# Designing a nanobody against biotin carboxyl carrier protein

The surface this nanobody covers is built from strands and the loops beside them. The strands present a phenylalanine, a leucine and a tyrosine, bordered by charged side chains, while a loop containing two prolines offers both nonpolar rings and backbone groups for hydrogen bonding. The target is the biotin carboxyl carrier protein of acetyl-CoA carboxylase from Actinomycetota, or possibly one domain of it.

Target sequence: MATIKATMPGVFYRRPSPDADPYVEEGGSFTPGQTIALIEVMKTFNELKAEDAGRITRFLIDDGDEVSMGQDIAEVDG

Starting nanobody: QVQLQESGGGLVQPGGSLRLSCAASGLLFSIYRASWYRQAPGKERELVATTNSNGSSTQYADSVKGRFTISRDNAKNTVSLQMNSLKPEDTAVYYCNLDLDYYGIKLDYWGQGTQVTVSS

Structure prediction before any mutation:
């Protein structure tokens, strides 16, 4: 099982705004360099970008959850 | 540090056109709502145009509908205002505004303004 991991500690969010669709839905495919999520640190928003192509099978955490560096945030295949 | 820099203002005759531009740096531009406001002497600052973070939705003040167009380029971190059919009552300082209301996180940034004068 492969996963996407958080690249920094902070607060995790899946979408560019509260009223927008997530960057990538569960079951959705992604390409290298594509934004998967945001990690917010003290009101600074940072993009979490995919390094490889793949497909998200499920997210392991919810919007607003705190994450640690290296923490698994999504399961992937592809 | 966040910086918003307006450009494109100036003096123009009635019926003329101007294009304002606002360049943003020091933030993730693509998640912010972008707006243009204006303030004429002796008046309160008023919203002119606004667009959501990806540019898919726009809203305009009634006084500028059909004459002004807001647009944004998230790759270049810019928001622009095309102003056509300008009237003397459009004379004001125009301000670029970026704001965010993200799950209780509220951020608000303003440029220093650019003067637009519509006069014979």
């Amino acid at each position: 099982m492969a996963t996407i991991k958080a690249t920094m500690p902070g607060v995790f969010y899946r979408r560019p705004s509260p009223d927008a669709d997530p960057y990538v839905e569960e079951g959705g495919s992604f390409t290298p360099g594509q934004t998967i999520a945001l990690i917010e640190v003290m009101k600074t928003f940072n993009e979490l970008k995919a390094e490889d192509a793949g497909r998200i099978t499920r997210f392991l955490i919810d919007d607003g959850d705190e994450v640690s560096m290296g923490q698994d945030i999504a399961e992937v295949d592809g | 540090q966040v910086q918003l820099q307006e450009s494109g203002g100036g003096l123009v005759q009635p019926g003329g056109s101007l294009r304002l531009s606002c360049a943003a740096s020091g933030l993730l531009f693509s998640i912010y709502r972008a707006s243009w406001y204006r303030q004429a002497p002796g008046k309160e600052r008023e919203l002119v145009a606004t667009t959501n973070s990806n540019g898919s939705s726009t809203q305009y003040a009634d006084s500028v509908k059909g004459r002004f167009t807001i647009s944004r380029d998230n790759a270049k971190n810019t928001v622009s205002l095309q102003m056509n059919s300008l009237k003397p009552e459009d004379t004001a300082v125009y301000y670029c505004n970026l704001d965010l209301d993200y799950y209780g996180i509220k951020l608000d940034y303003w440029g220093q303004g650019t003067q637009v004068t519509v006069s014979s």

All structures and effects described here are predictions from a structural model, plausible but untested by experiment. Residues are numbered sequentially along each chain, without an antibody numbering scheme.

In the starting complex, target Phe45 is surrounded by binder residues Leu28 and Ile31 from CDR1 and Leu100, Tyr102 and Ile105 from CDR3. Binder Tyr103 lies against target Tyr13 and Pro18, and binder Leu107 against target Lys43. Every substitution is in the binder, and each mutant is compared with the baseline, the best design up to that point.

## Leu107→Gln

Replacing Leu107 in CDR3 with glutamine is predicted to be beneficial. The leucine rests against target Lys43, whereas the glutamine forms a hydrogen bond to that residue's backbone. The gain may come from this bond, or simply from removing a hydrophobic side chain from a polar setting. Gln107 becomes part of the baseline.

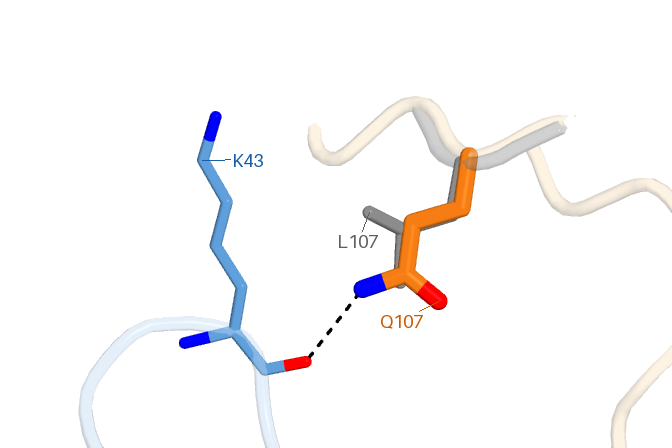
Leu107→Gln beside target Lys43, with the old side chain in gray, the new one in orange and the target in blue. In every panel, a dashed line is a polar contact in that particular model; a bond that most other predictions lack is treated as absent in the text.

## Tyr102→Ile and Tyr103→Phe

Together, Tyr102→Ile and Tyr103→Phe in CDR3 are predicted to be deleterious. In the baseline, Tyr102 contacts target Tyr13, Pro16, Ser17, Pro18, Leu38 and Phe45, and hydrogen bonds to the backbone of Arg15. Isoleucine keeps only Ser17, Pro18 and Phe45, and its side chain cannot form a hydrogen bond.

Phe103 retains target Tyr13 and Pro18 and spreads onto Arg15, Pro16, Ser17 and Phe45, while binder Ile31 loses Pro16. The wider reach of Phe103 apparently fails to make up for the losses, although this mutant cannot separate the two substitutions. Both tyrosines stay.

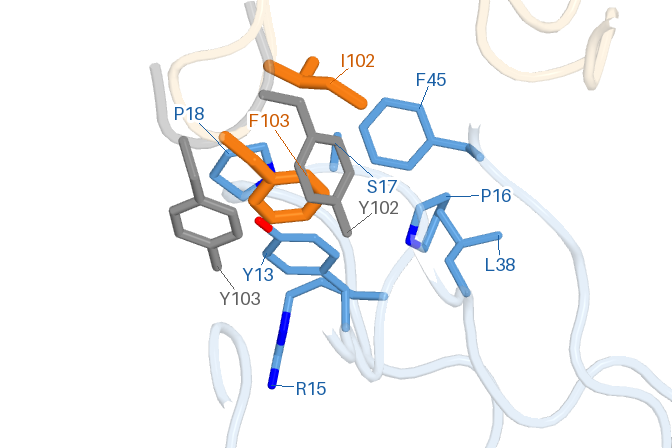
Tyr102→Ile and Tyr103→Phe with target Tyr13, Arg15 to Pro18, Leu38 and Phe45.

## Ile31→Leu and Ser53→Ala

The mutant combining Ile31→Leu in CDR1 with Ser53→Ala in CDR2 is predicted to be deleterious. Leu31 keeps the isoleucine's contacts with target Pro16 and Phe45 and adds Leu38. Ser53 only grazes target Ser17, and alanine makes no lasting contact. These small differences do not clearly explain the result, and neither substitution is kept.

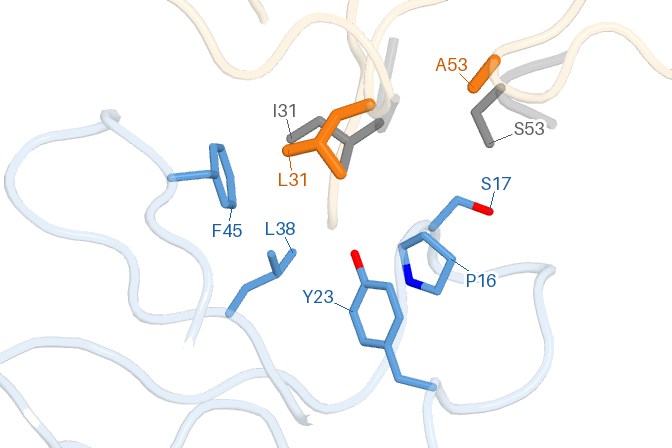
Ile31→Leu and Ser53→Ala with target Pro16, Ser17, Tyr23, Leu38 and Phe45.

## Ile105→Met

A deleterious effect is predicted for Ile105→Met in CDR3. Both side chains touch target Glu40, Lys43 and Phe45, so the contacts alone give no reason. One possibility is that the compact, β-branched isoleucine fits this spot with less loss of freedom than the long, flexible methionine. The baseline keeps Ile105.

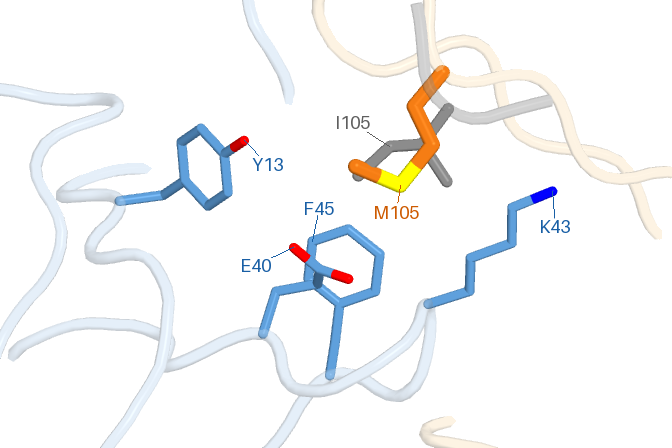
Ile105→Met with target Tyr13, Glu40, Lys43 and Phe45.

## Tyr102→His

Histidine in place of Tyr102 is predicted to be deleterious. It still meets target Ser17 and Pro18, and hydrogen bonds to the backbone of Pro16 instead of Arg15. However, it loses the strand residues Tyr13, Leu38 and Phe45. The smaller, more polar ring seems able to engage the target loop without bridging to the strands as tyrosine does. Tyr102 is retained.

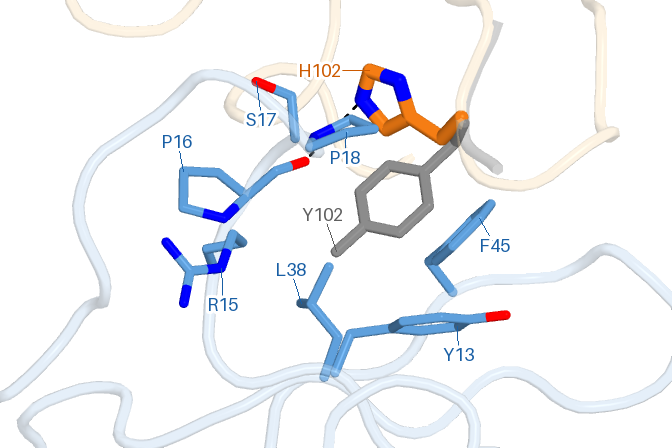
Tyr102→His with target Tyr13, Arg15 to Pro18, Leu38 and Phe45.

## Ser53→Trp and Lys106→Glu

Ser53→Trp in CDR2, paired with Lys106→Glu in CDR3, is predicted to be strongly beneficial. Where serine merely brushes target Ser17, tryptophan lies against Pro16, Ser17 and Ala20. A broad indole ring suits such a loop, since proline and alanine offer nonpolar surface that a small side chain cannot cover. Two contacts disappear elsewhere: binder Leu28 with target Phe45, and binder Tyr102 with target Pro16.

Position 106 has no stable contact with the target as either lysine or glutamate. The tryptophan is therefore the more visible explanation, but the charge reversal could act at a distance or alter CDR3, and the gain belongs to the pair. Trp53 and Glu106 join Gln107 in the baseline.

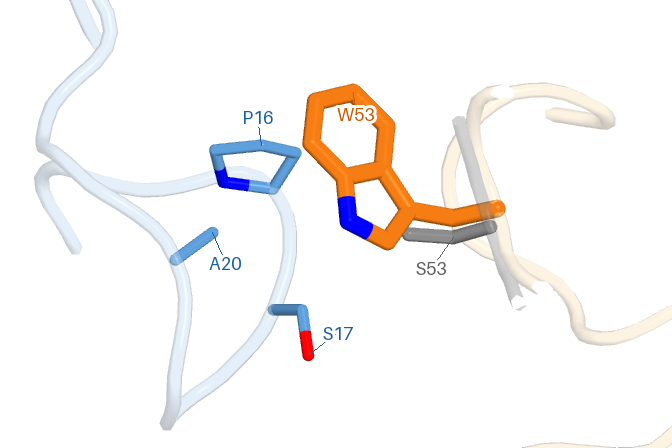
Ser53→Trp with target Pro16, Ser17 and Ala20.

## Leu28→Arg

In CDR1, Leu28→Arg is predicted to be strongly deleterious. Leu28 rests on target Glu47, so a salt bridge from arginine might seem plausible. Yet the mutant cannot be placed reliably on the target, which leaves no new contacts to interpret. A nearby opposite charge is evidently not enough to justify giving up a nonpolar side chain, and Leu28 stays.

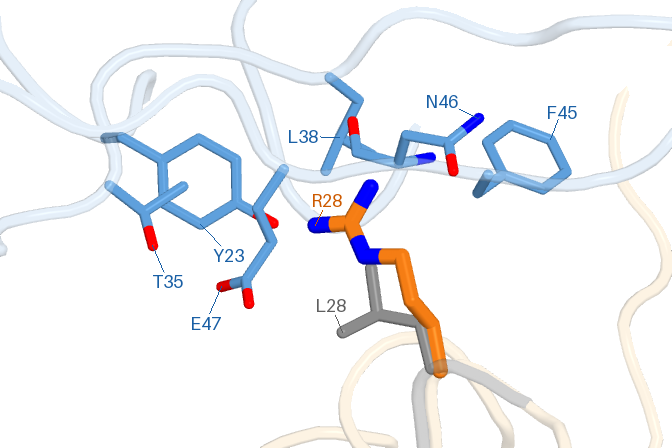
Leu28→Arg overlaid on the baseline pose, with target Tyr23, Thr35, Leu38 and Phe45 to Glu47.

## Tyr102→Arg

The prediction for Tyr102→Arg is strongly deleterious. In the present baseline, the tyrosine touches target Tyr13, Ser17, Pro18, Leu38 and Phe45 and bonds to the Arg15 backbone. With arginine, no dependable arrangement of the complex emerges. Arginine is long and can donate hydrogen bonds, but its charged tip is probably a poor substitute for an aromatic ring among these mostly nonpolar neighbours. The baseline is unchanged.

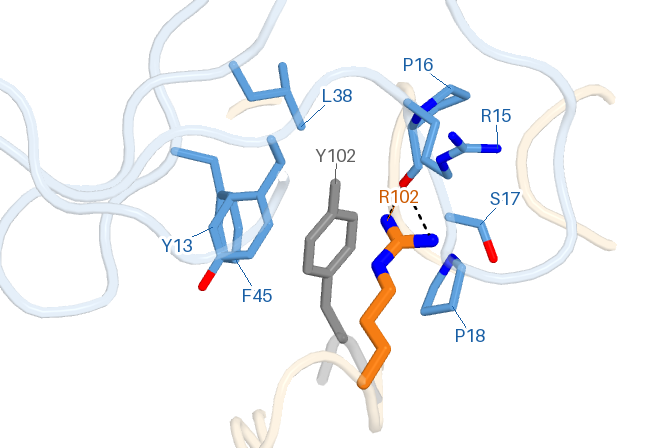
Tyr102→Arg with target Tyr13, Arg15 to Pro18, Leu38 and Phe45.

## Tyr102→Gly

Removing the side chain through Tyr102→Gly is predicted to be strongly deleterious, and the binder's position is again uncertain. Glycine can supply neither the ring's packing nor a hydroxyl group, and it may also make CDR3 more flexible. The substitution is discarded.

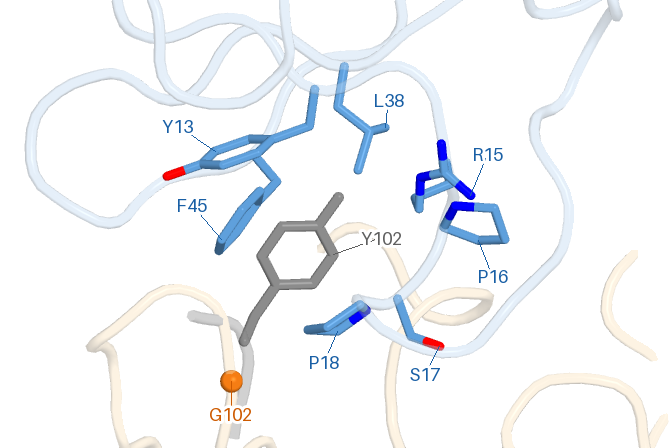
Tyr102→Gly with target Tyr13, Arg15 to Pro18, Leu38 and Phe45.

## Tyr102→Ile

On its own, Tyr102→Ile is predicted to be strongly deleterious. Isoleucine holds target Ser17, Pro18 and Phe45 but gives up Tyr13, Leu38 and the bond to Arg15. Binder Tyr103 takes over that backbone bond and gains Ser17 and Phe45, while losing the hydrogen bond it makes to target Asp63 in this baseline. Binder Trp53 also loses Ser17.

Because no second substitution is involved, the penalty traces to position 102, where hydrophobicity alone appears insufficient. The tyrosine remains.

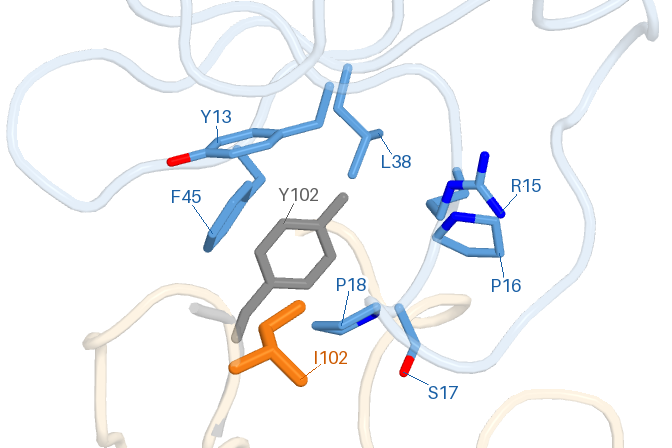
Tyr102→Ile with target Tyr13, Arg15 to Pro18, Leu38 and Phe45.

## Tyr102→Leu

A strongly deleterious effect is predicted for Tyr102→Leu. Of the tyrosine's target partners, leucine keeps only Ser17. Binder Tyr103 again trades its bond to Asp63 for one to the Arg15 backbone, and Trp53 again loses Ser17. Binder Leu28 and Tyr103 both gain target Phe45, but scattered new contacts do not seem to replace one ring spanning loop and strands. Leucine is not adopted.

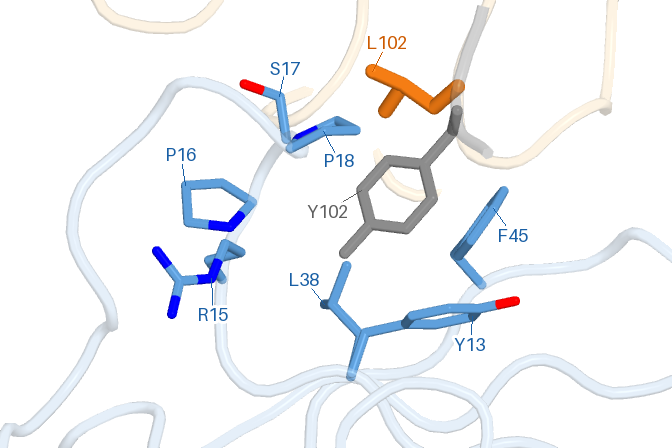
Tyr102→Leu with target Tyr13, Arg15 to Pro18, Leu38 and Phe45.

## Tyr102→Thr

Exchanging Tyr102 for threonine is predicted to be strongly deleterious. Threonine makes only glancing contact with target Pro16, Ser17, Pro18 and Phe45. It has a hydroxyl, but presumably on too short a side chain to reach the Arg15 backbone.

Binder Tyr103 once more bonds there instead of to Asp63 and picks up Ser17, which Trp53 loses, while binder Leu28 regains Phe45. The recurring shift of Tyr103 suggests that it can cover for its neighbour only by abandoning part of its own role. The baseline stands.

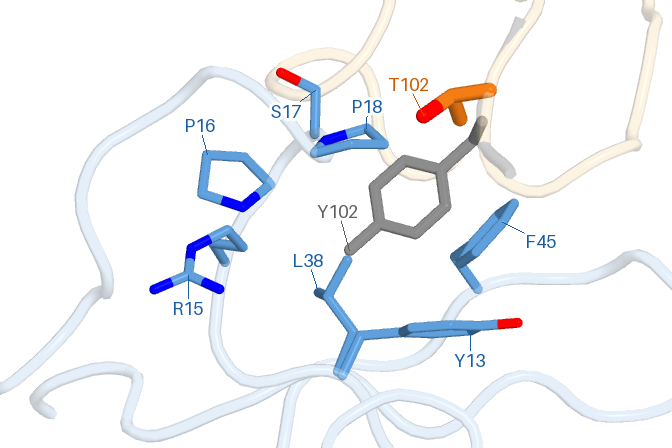
Tyr102→Thr with target Tyr13, Arg15 to Pro18, Leu38 and Phe45.

## Ile105→Phe

Ile105→Phe is predicted to be strongly deleterious. Phenylalanine preserves the contacts with target Glu40, Lys43 and Phe45 and even adds Tyr13, so no lost partner accounts for the outcome. Like methionine, it is longer than isoleucine and lacks β-branching, which suggests that shape matters more here than reach. Ile105 is kept.

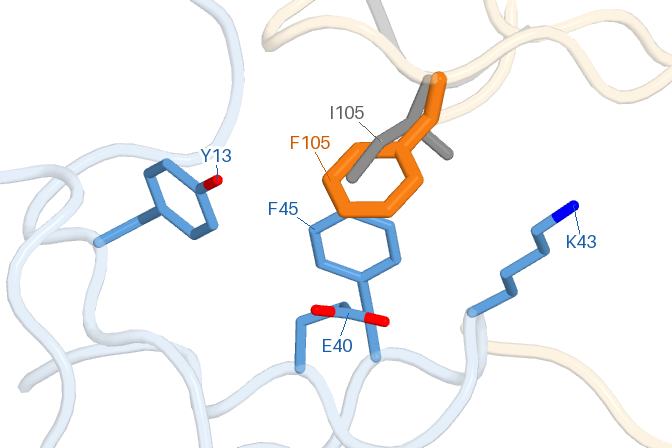
Ile105→Phe with target Tyr13, Glu40, Lys43 and Phe45.

## Asp101→Ala and Ile105→Val

The CDR3 pair Asp101→Ala and Ile105→Val is predicted to be strongly deleterious. In the baseline, Asp101 just reaches target Pro18, and Ile105 sits against Glu40, Lys43 and Phe45. The mutant yields no trustworthy model of the complex. Valine may be too short despite its β-branch, or the aspartate may help to shape CDR3, but the two effects cannot be told apart. Neither substitution is carried forward.

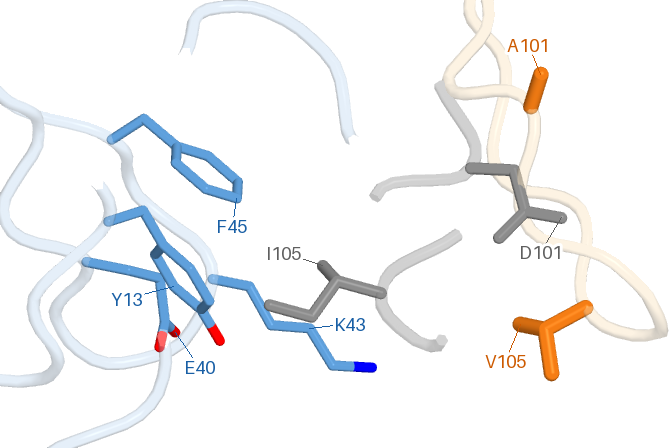
Asp101→Ala and Ile105→Val overlaid on the baseline pose, with target Tyr13, Glu40, Lys43 and Phe45.

## Ile31→Val and Tyr103→Ser

Combining Ile31→Val with Tyr103→Ser is predicted to be strongly deleterious. Ile31 lies against target Pro16 and Phe45, whereas valine only skims Pro16, Tyr23 and Leu38. Ser103 keeps target Tyr13 but loses Pro18 and the hydrogen bond to Asp63. Nearby, binder Tyr102 exchanges Leu38 for Pro16, and Leu28 gains Phe45. Both smaller side chains probably loosen the packing, though their separate shares are unknown. Ile31 and Tyr103 remain.

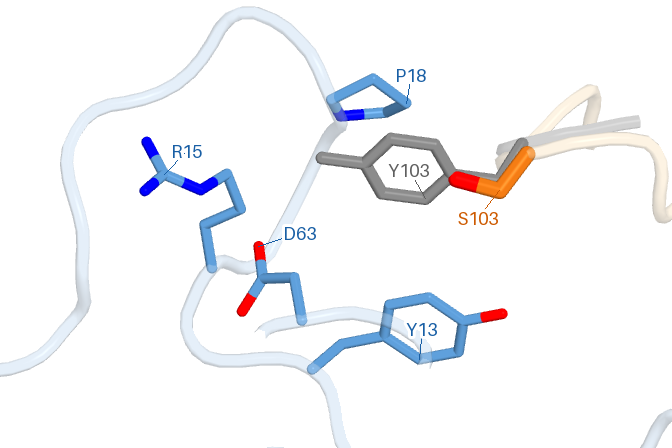
Tyr103→Ser with target Tyr13, Arg15, Pro18 and Asp63.

## Asp99→Lys and Gln107→Gly

Asp99→Lys with Gln107→Gly, both in CDR3, is predicted to be neutral. Position 99 has no persistent target contact before or after. Glycine gives up the hydrogen bond to the backbone of target Lys43, while binder Leu28 gains Phe45 and Ile105 gains Tyr13.

The Gln107 bond thus appears dispensable in this setting. Either the other changes compensate, or the earlier gain at this position owes more to removing leucine. With no clear advantage for the mutant, the baseline keeps Asp99 and Gln107.

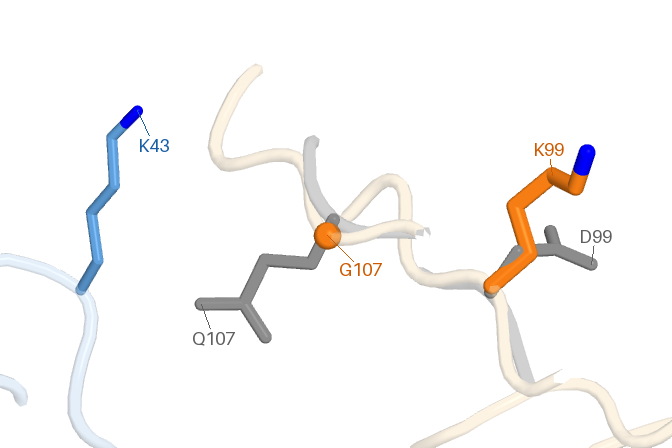
Asp99→Lys and Gln107→Gly with target Lys43.

## The resulting design

The best design carries Ser53→Trp, Lys106→Glu and Leu107→Gln. It is predicted to be a large improvement on the starting nanobody, and its interface is modelled with confidence.

Final nanobody: QVQLQESGGGLVQPGGSLRLSCAASGLLFSIYRASWYRQAPGKERELVATTNWNGSSTQYADSVKGRFTISRDNAKNTVSLQMNSLKPEDTAVYYCNLDLDYYGIEQDYWGQGTQVTVSS

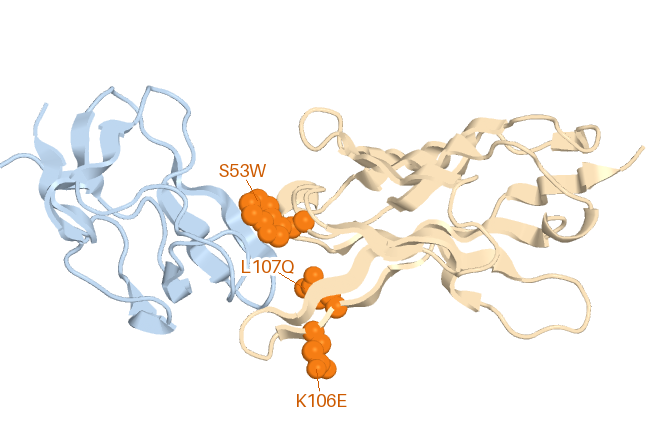
The whole final complex, with the target in pale blue, the binder in pale orange and the side chains that differ from the start as orange spheres.

## What this target wants from a binder

The predictions favor a tyrosine at binder position 102, spanning target Tyr13, Leu38, Phe45 and the proline-containing loop while bonding to the Arg15 backbone. Beside it, binder Tyr103 covers target Tyr13 and Pro18 and bonds to Asp63. Aliphatic side chains at binder positions 31, 100 and 105 complete the cluster around target Phe45, with isoleucine preferred at 105, and binder Leu28 rests on target Glu47.

Around this core, the predictions favor Trp53 against target Pro16, Ser17 and Ala20, in combination with Glu106. At position 107, beside target Lys43, they prefer glutamine to leucine, although its hydrogen bond may be optional.

They argue against histidine, arginine, aliphatic or small residues at 102, methionine or phenylalanine at 105, and arginine at 28. Shrinking positions 31 and 103 together, or 101 and 105 together, is also disfavored. On this surface, a side chain that touches more target residues is not necessarily predicted to fit better.